# Designing an antibody Fv against a DUF982 domain-containing protein

Our target was a DUF982 domain-containing protein: MADKRFATPLYVADGPRMIREIACLEDAIDFLETLREPVNGTVHDTALKACYRAASGLLAIEHGRRAFESFAMMSRLLEDVPPQPWKIPQEAGAGGGAAA

We started from this Fv, numbered sequentially along each chain: VH: QVQLQQSDAELVKPGASVKISCKASGYDFTLLSMHWAKQKPEQGLEWIGYINPYRGETKYNEKFKGKATLTADKSSSTAYMQLNSLTSEDSAVYFCKRYFLDHWGQGTTLTVSS VL: DIQMTQSPASLSVSVGETVTITCRASENINNFLAWYQQKQGKSPQLLVYAASLLEDGVPSRFSGSGSGTQYSLKINSLQSEDFGSYYCQHTYSFPFTFGGGTRLEIK

Structure prediction before any mutation:
Amino acid sequence: MADKRFATPLYVADGPRMIREIACLEDAIDFLETLREPVNGTVHDTALKACYRAASGLLAIEHGRRAFESFAMMSRLLEDVPPQPWKIPQEAGAGGGAAA
Amino acid sequence: QVQLQQSDAELVKPGASVKISCKASGYDFTLLSMHWAKQKPEQGLEWIGYINPYRGETKYNEKFKGKATLTADKSSSTAYMQLNSLTSEDSAVYFCKRYFLDHWGQGTTLTVSS
Amino acid sequence: DIQMTQSPASLSVSVGETVTITCRASENINNFLAWYQQKQGKSPQLLVYAASLLEDGVPSRFSGSGSGTQYSLKINSLQSEDFGSYYCQHTYSFPFTFGGGTRLEIK
Repeated sequence: MADKRFATPLYVADGPRMIREIACLEDAIDFLETLREPVNGTVHDTALKACYRAASGLLAIEHGRRAFESFAMMSRLLEDVPPQPWKIPQEAGAGGGAAA
Repeated sequence: QVQLQQSDAELVKPGASVKISCKASGYDFTLLSMHWAKQKPEQGLEWIGYINPYRGETKYNEKFKGKATLTADKSSSTAYMQLNSLTSEDSAVYFCKRYFLDHWGQGTTLTVSS
Repeated sequence: DIQMTQSPASLSVSVGETVTITCRASENINNFLAWYQQKQGKSPQLLVYAASLLEDGVPSRFSGSGSGTQYSLKINSLQSEDFGSYYCQHTYSFPFTFGGGTRLEIK
């Protein structure tokens, strides 16, 4: 089964201290199916329906991504998190050097 | 062209168990949850629960815990509901449906008769 | 458990009339509501999801509205094929309960 991967991932709040990466339609559908409260059903189910249609080949993958992004934005879940350099050690990083 | 084809009607004795099948086609069975509902003649619908076939995750209406067991076979794209310790109150039409807001199977009539 | 109170239980109307069916939830369900039509001997068919969004292929004479705890399905210019039973269902929290149904009959 091939992933329905996004061109670029989205990042959403998952509880008070966690950020969850949404990199494909499978991630988006899983997140939407497990989250109901306290979000608005019109926004939630519009996104879920779009993701389902994209997963079924009836919409472009990026249309599903935009629908999920809109849901996350309207539900105040979307995180604008840049890549986190501390998440992967920078021993061999181009700009940081291995001896840092 | 989503199709949900359910197994044939069952006539069973009280105390028996039954396993109703729901064969899915026309979509990726593993991506979407399968829901089950009960409808008694001339009465309303009751939601039983769902299964996510990819992870095997289930949720049940508390009323049906112990009564119903939901499973899925990814290789055959088939969801199953087993009903245990049958009584006349379990006589109903049972539906599978693709995750909320989409398609329903044709229904499976269960008659529990002494 | 969230209870869905659907009214009326039955309704007798003529072709061409406008019909409104209502569902009241015992607590806020925040637009997590669907409407279904069921013809005798058939499985239910989705009409409206997310309170107000029309399912593909459903005629525009059907519309859903509402928010919070109060929701309605409206059928304008009723056609002969619209007679049958109608159900609401919330999907806000488990269990996803249904309304008691509305039987729509020809006057």

Every structure and outcome here was computed rather than measured, with each swap judged by how a model rated the predicted interface.

## Variant 1: light-chain N31W

Let's begin with light-chain N31W, which gave a large predicted loss. In CDR-L1, N31 had hydrogen-bonded to target T42, and with tryptophan there the model could not place the antibody reliably. Perhaps the bulky ring did not fit where a small amide had. The parent sequence, our best design so far, stayed as it was.

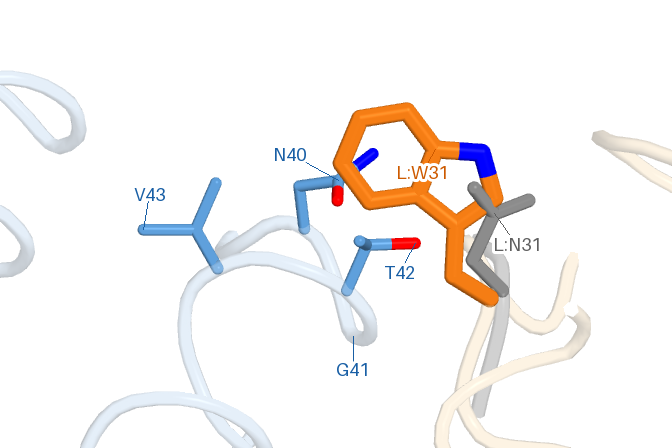
Light-chain N31W laid onto the parent pose near target N40, G41, T42 and V43, with the old side chain gray, the new one orange and the target blue. Each close-up shows one of several predicted models, with close polar atoms joined by dashes; the text counts only contacts that most of the models share.

## Variant 2: heavy-chain L32F + L101E

Heavy-chain L32F + L101E was predicted to be tolerated, with no real change. Phenylalanine in CDR-H1 rested against target Y52, as leucine had. In CDR-H3, glutamate turned a glancing contact with target K49 into a salt bridge, and neighboring F100 reached target Y52. However, hydrogen bonds from heavy-chain Y99 to target R36 and from light-chain N30 to the target V39 backbone disappeared. These changes may have canceled out, and neither swap was kept.

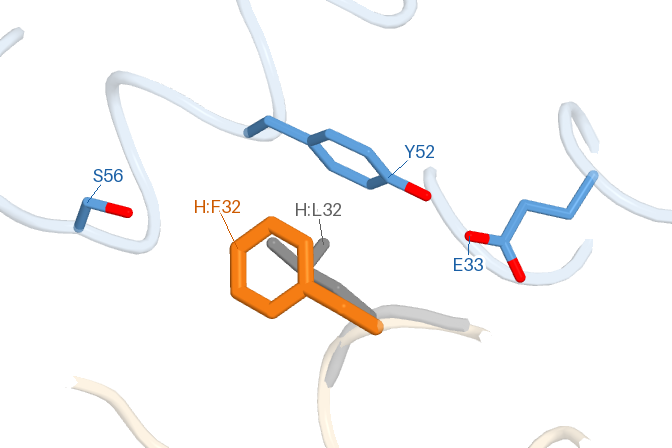
Heavy-chain L32F with target E33, Y52 and S56.

## Variant 3: heavy-chain T30Q + light-chain N30R

Heavy-chain T30Q + light-chain N30R was expected to reduce affinity sharply. Heavy-chain T30 had only grazed target M1, whereas light-chain N30 had hydrogen-bonded to the backbone at target V39 and G41. No dependable pose emerged. You might suspect the arginine of disturbing that loop contact, but the swaps were not tested separately. Both were dropped.

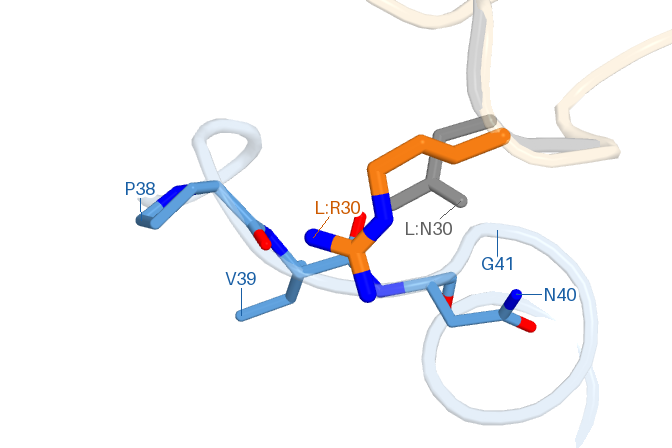
Light-chain N30R laid onto the parent pose beside target P38, V39, N40 and G41.

## Variant 4: light-chain T91L

Light-chain T91L was predicted to be very damaging, and we left it behind. T91, in CDR-L3, had used its backbone to hydrogen-bond to target R36. Leucine has the same backbone, so that contact alone does not explain why the pose became uncertain. The larger side chain may have distorted the CDR.

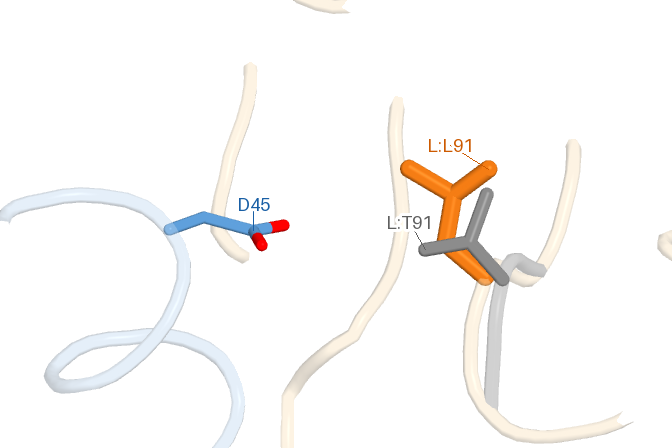
Light-chain T91L laid onto the parent pose near target D45.

## Variant 5: light-chain F32N

With light-chain F32N came a predicted gain. The CDR-L1 phenylalanine had lain against target R36, V39, N40, G41, H44 and D45, and asparagine traded that packing for a hydrogen bond to the target V39 backbone. Light-chain Y92 also settled against target P38, although heavy-chain Y99 lost its bond to target R36 and heavy-chain K59 came near that like charge. A loop with exposed backbone may suit a small amide better than a ring. This became the parent sequence.

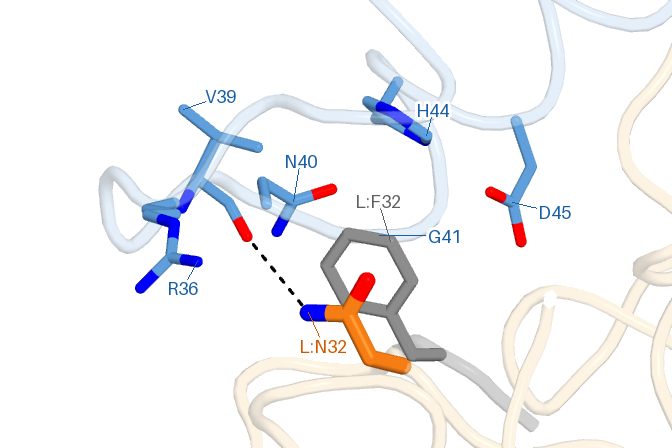
Light-chain F32N among target R36, V39, N40, G41, H44 and D45.

## Variant 6: heavy-chain Y54P + light-chain F96R

Heavy-chain Y54P + light-chain F96R was predicted to be strongly advantageous. Position 54, in CDR-H2, made no lasting contact before or after. In CDR-L3, F96 had by now lost steady contact too, and arginine only brushed target E33 and L35.

The clearer change lay elsewhere: light-chain N30 and N32 gave up bonds to target N40 and V39, respectively, and both engaged the target P38 backbone. The effect may therefore have been indirect, and we cannot assign it to either swap. Both entered the parent sequence.

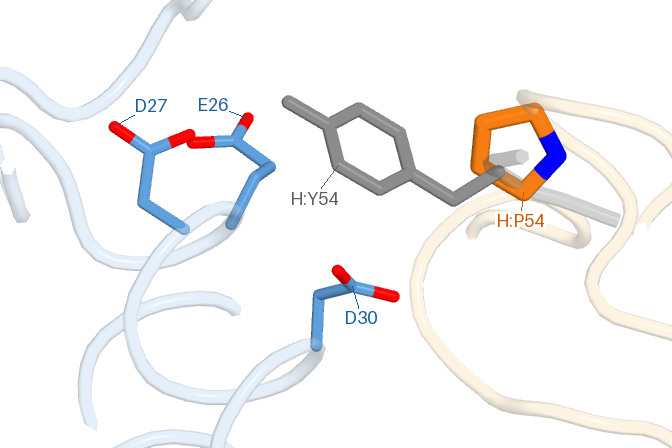
Heavy-chain Y54P with target E26, D27 and D30.

## Variant 7: heavy-chain Y99W + light-chain Y92K

Heavy-chain Y99W + light-chain Y92K brought a large predicted loss. Y99, in CDR-H3, had packed against target E33 and L48. Y92, in CDR-L3, had covered target E37 and P38 and shared a backbone hydrogen bond with E37. With both replaced, the model found no convincing arrangement. Crowding at one site or lost packing at the other could explain it, and both tyrosines stayed.

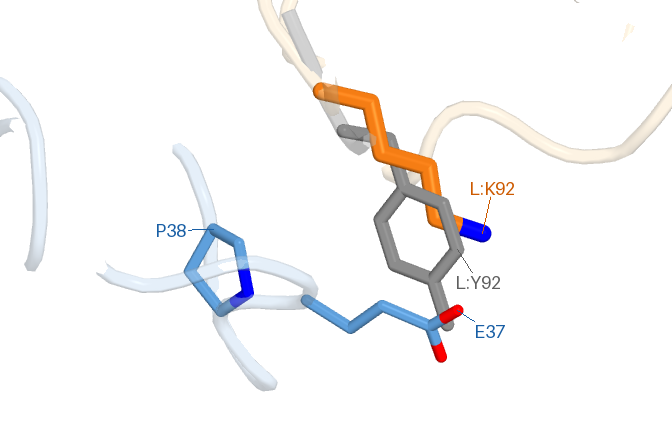
Light-chain Y92K with target E37 and P38.

## Variant 8: light-chain R96G

Next came light-chain R96G, which was expected to reduce affinity greatly. Glycine lost the faint contacts with target E33 and L35. Beyond that, light-chain N32 let go of target P38, and light-chain F94 left target R36. So a residue that hardly touched the target still mattered, possibly by supporting its neighbors or by keeping CDR-L3 less flexible than glycine would. We retained R96.

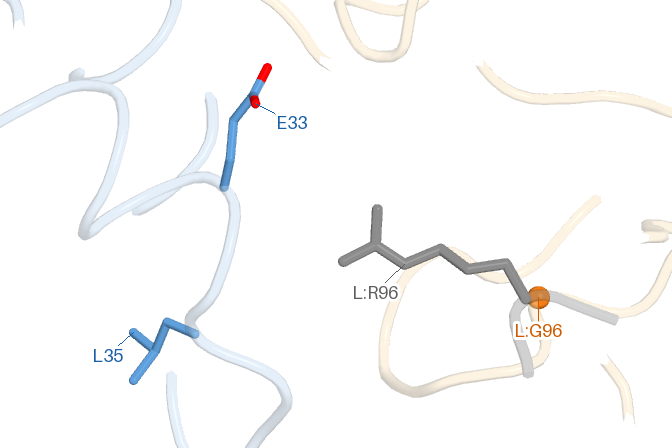
Light-chain R96G with target E33 and L35.

## Variant 9: light-chain S52I

Light-chain S52I was predicted to be damaging. The CDR-L2 serine had made no stable contact, and isoleucine just reached target T42. The light-chain A50 backbone gained a hydrogen bond to that threonine, but light-chain N30 and N32 lost theirs to target P38. A branched hydrophobic group may have nudged the light chain out of register, and the swap was discarded.

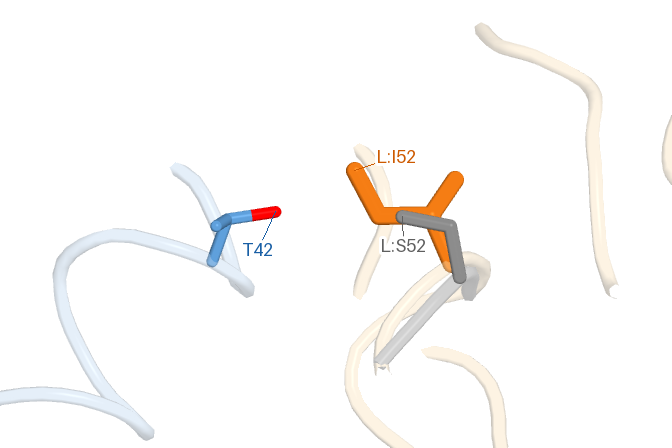
Light-chain S52I beside target T42.

## Variant 10: heavy-chain R98L + F100L

Heavy-chain R98L + F100L, both in CDR-H3, produced a predicted loss. Leucine at 98 could not reproduce the arginine's hydrogen bond to target Y52. Leucine at 100 kept the packing against target D45 and L48 and added a backbone bond to target K49.

Meanwhile, heavy-chain L31 left target Y52 and A55, and heavy-chain Y99 exchanged packing on target E33 for a bond to target D45. The loosening around Y52 is a plausible cause, though not an isolated one. The parent sequence stood.

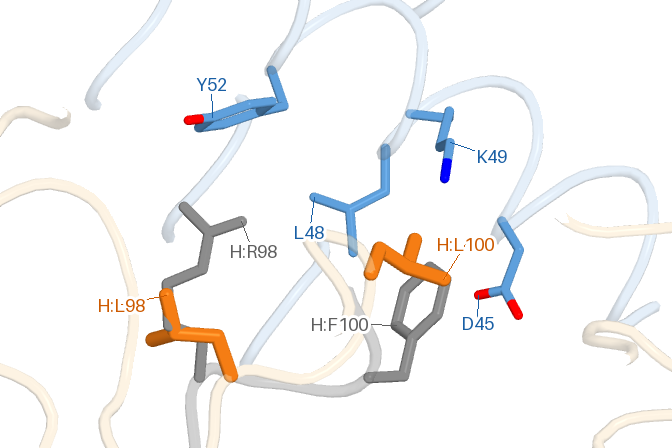
Heavy-chain R98L + F100L with target D45, L48, K49 and Y52.

## Variant 11: heavy-chain Y99R

For heavy-chain Y99R, the prediction was a large loss. Tyrosine had packed against target E33 and L48, and you might have expected arginine to pair with the glutamate. Instead, the model could not settle on a pose. This site seems to need the shape of tyrosine more than a complementary charge, which would also fit the earlier tryptophan variant. Y99 remained.

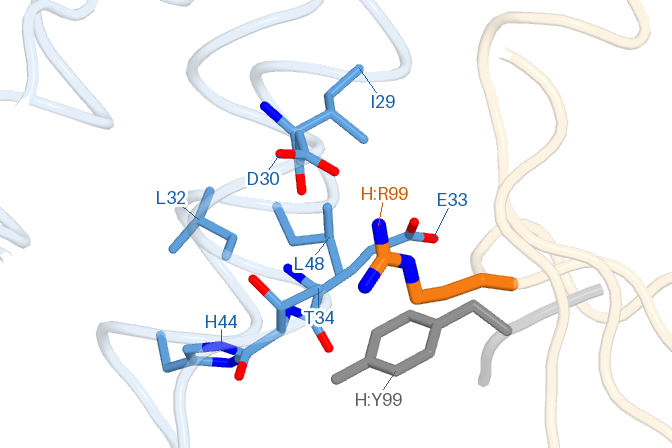
Heavy-chain Y99R laid onto the parent pose among target I29, D30, L32, E33, T34, H44 and L48.

## Variant 12: heavy-chain R55F

Heavy-chain R55F was predicted to be severely damaging. This CDR-H2 arginine had formed a salt bridge with target D30, despite sitting near the like charge of target R20. Phenylalanine could offer the aspartate no partner, which may be why no trustworthy pose remained. We kept the arginine.

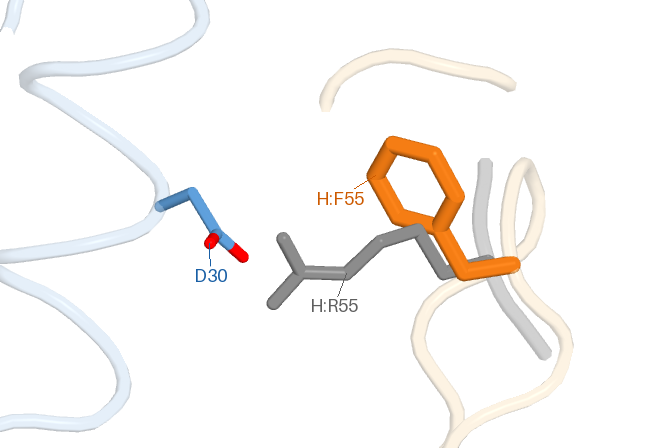
Heavy-chain R55F laid onto the parent pose beside target D30.

## Variant 13: heavy-chain S33Q + F100M

Heavy-chain S33Q + F100M was expected to reduce affinity substantially. S33, in CDR-H1, had hydrogen-bonded to target E33 through both backbone and side chain, while F100 had rested on target D45 and L48. Neither replacement held a contact, the pose shifted, and heavy-chain L31 came off target Y52. Glutamine may have been too long for the serine's place, but methionine could share the blame. Neither went forward.

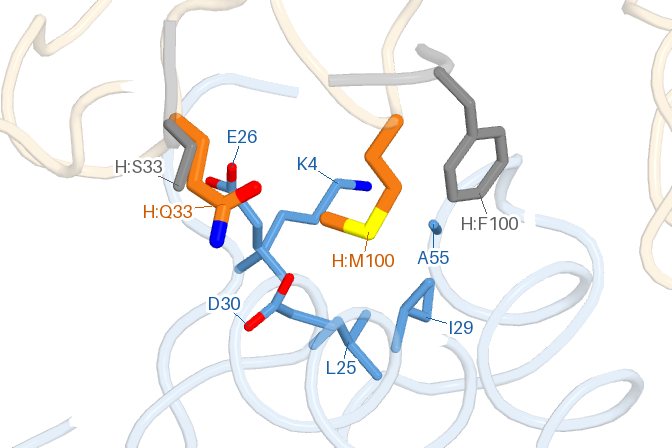
Heavy-chain S33Q + F100M, with the old binder laid onto the new pose, near target K4, L25, E26, I29, D30 and A55.

## Variant 14: light-chain Y92E + R96K

Light-chain Y92E + R96K led to a large predicted loss and was set aside. Glutamate lost the tyrosine's hold on target E37 and only skimmed target P38, while lysine made no steady contact. Light-chain N30 also lost its bond to target P38, though light-chain N32 regained one to target V39. An acid beside target E37 may have been repelled, and lysine may not have substituted for arginine despite sharing its charge.

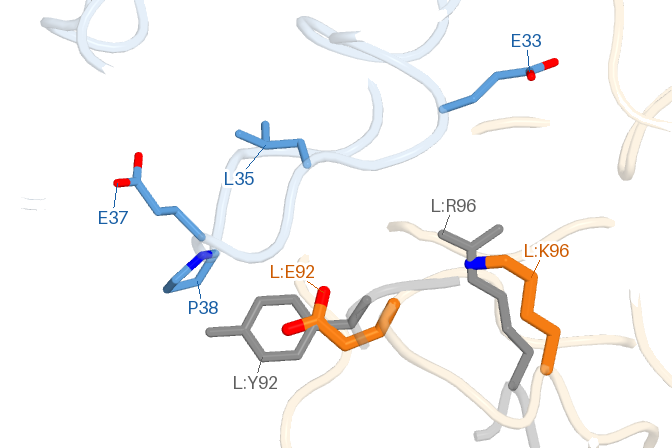
Light-chain Y92E + R96K with target E33, L35, E37 and P38.

## Variant 15: heavy-chain P54R + light-chain S52Q

Heavy-chain P54R + light-chain S52Q was expected to enhance affinity. Neither old residue had made a steady contact. The arginine now lay against target E26 and formed salt bridges with target D27 and D30, and heavy-chain R55 no longer sat close to target R20. The glutamine hydrogen-bonded to target T42, which isoleucine's side chain could not do. Both swaps made chemical sense, and they went forward together without our knowing which mattered more.

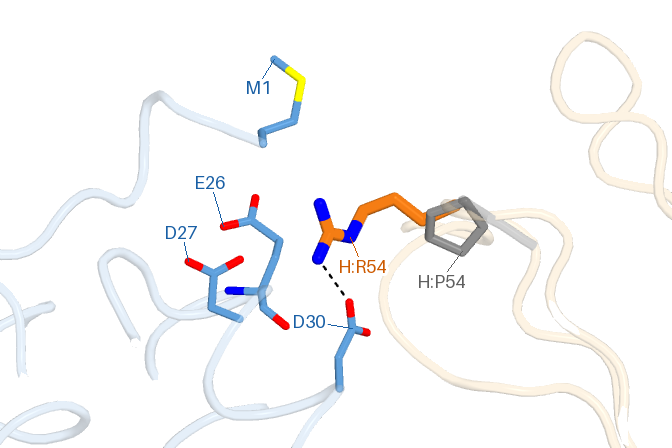
Heavy-chain P54R with target M1, E26, D27 and D30.

## What this target wants from a binder

That last variant was the best overall, with a confidently modelled interface and a large predicted gain over the start. It carried heavy-chain Y54R and light-chain F32N + S52Q + F96R.

Here is its sequence: VH: QVQLQQSDAELVKPGASVKISCKASGYDFTLLSMHWAKQKPEQGLEWIGYINPRRGETKYNEKFKGKATLTADKSSSTAYMQLNSLTSEDSAVYFCKRYFLDHWGQGTTLTVSS VL: DIQMTQSPASLSVSVGETVTITCRASENINNNLAWYQQKQGKSPQLLVYAAQLLEDGVPSRFSGSGSGTQYSLKINSLQSEDFGSYYCQHTYSFPRTFGGGTRLEIK

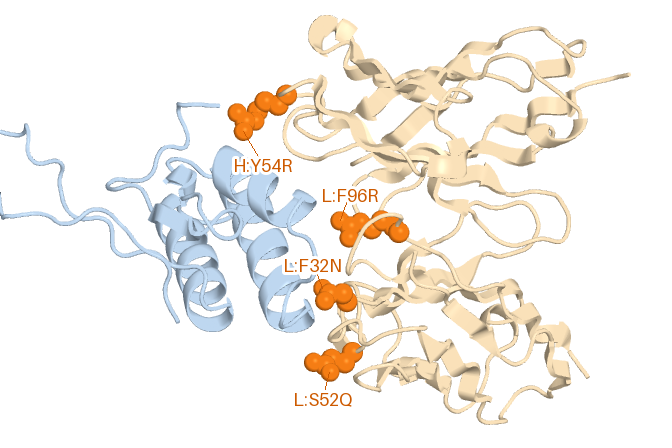
The final complex, with the target pale blue, the binder pale orange and side chains that differ from the start shown as orange spheres.

So what should you take away? Facing the target's acidic helix, the predictions favor arginine at heavy-chain 54 and 55, although R54 rather than R55 held the final salt bridge to target D30. They also favor a small hydrogen-bonding serine at heavy-chain 33 for target E33.

Along the target helix from D45 to A55, they favor heavy-chain Y99 and F100 against L48, with heavy-chain L31, L32 and R98 around Y52. Light-chain E55 and D56 paired with target K49 and R53 in the model, but were never varied.

Around the target's R36 to N40 loop, the predictions favor small amides at light-chain 30 and 32 to meet the backbone, tyrosine at light-chain 92 for packing, and arginine at light-chain 96, apparently for support. Near target T42, they lean toward a polar side chain at light-chain 52.

Finally, they argue against tryptophan at light-chain 31, leucine at light-chain 91, isoleucine at light-chain 52, and removing a side chain simply because it makes little direct contact.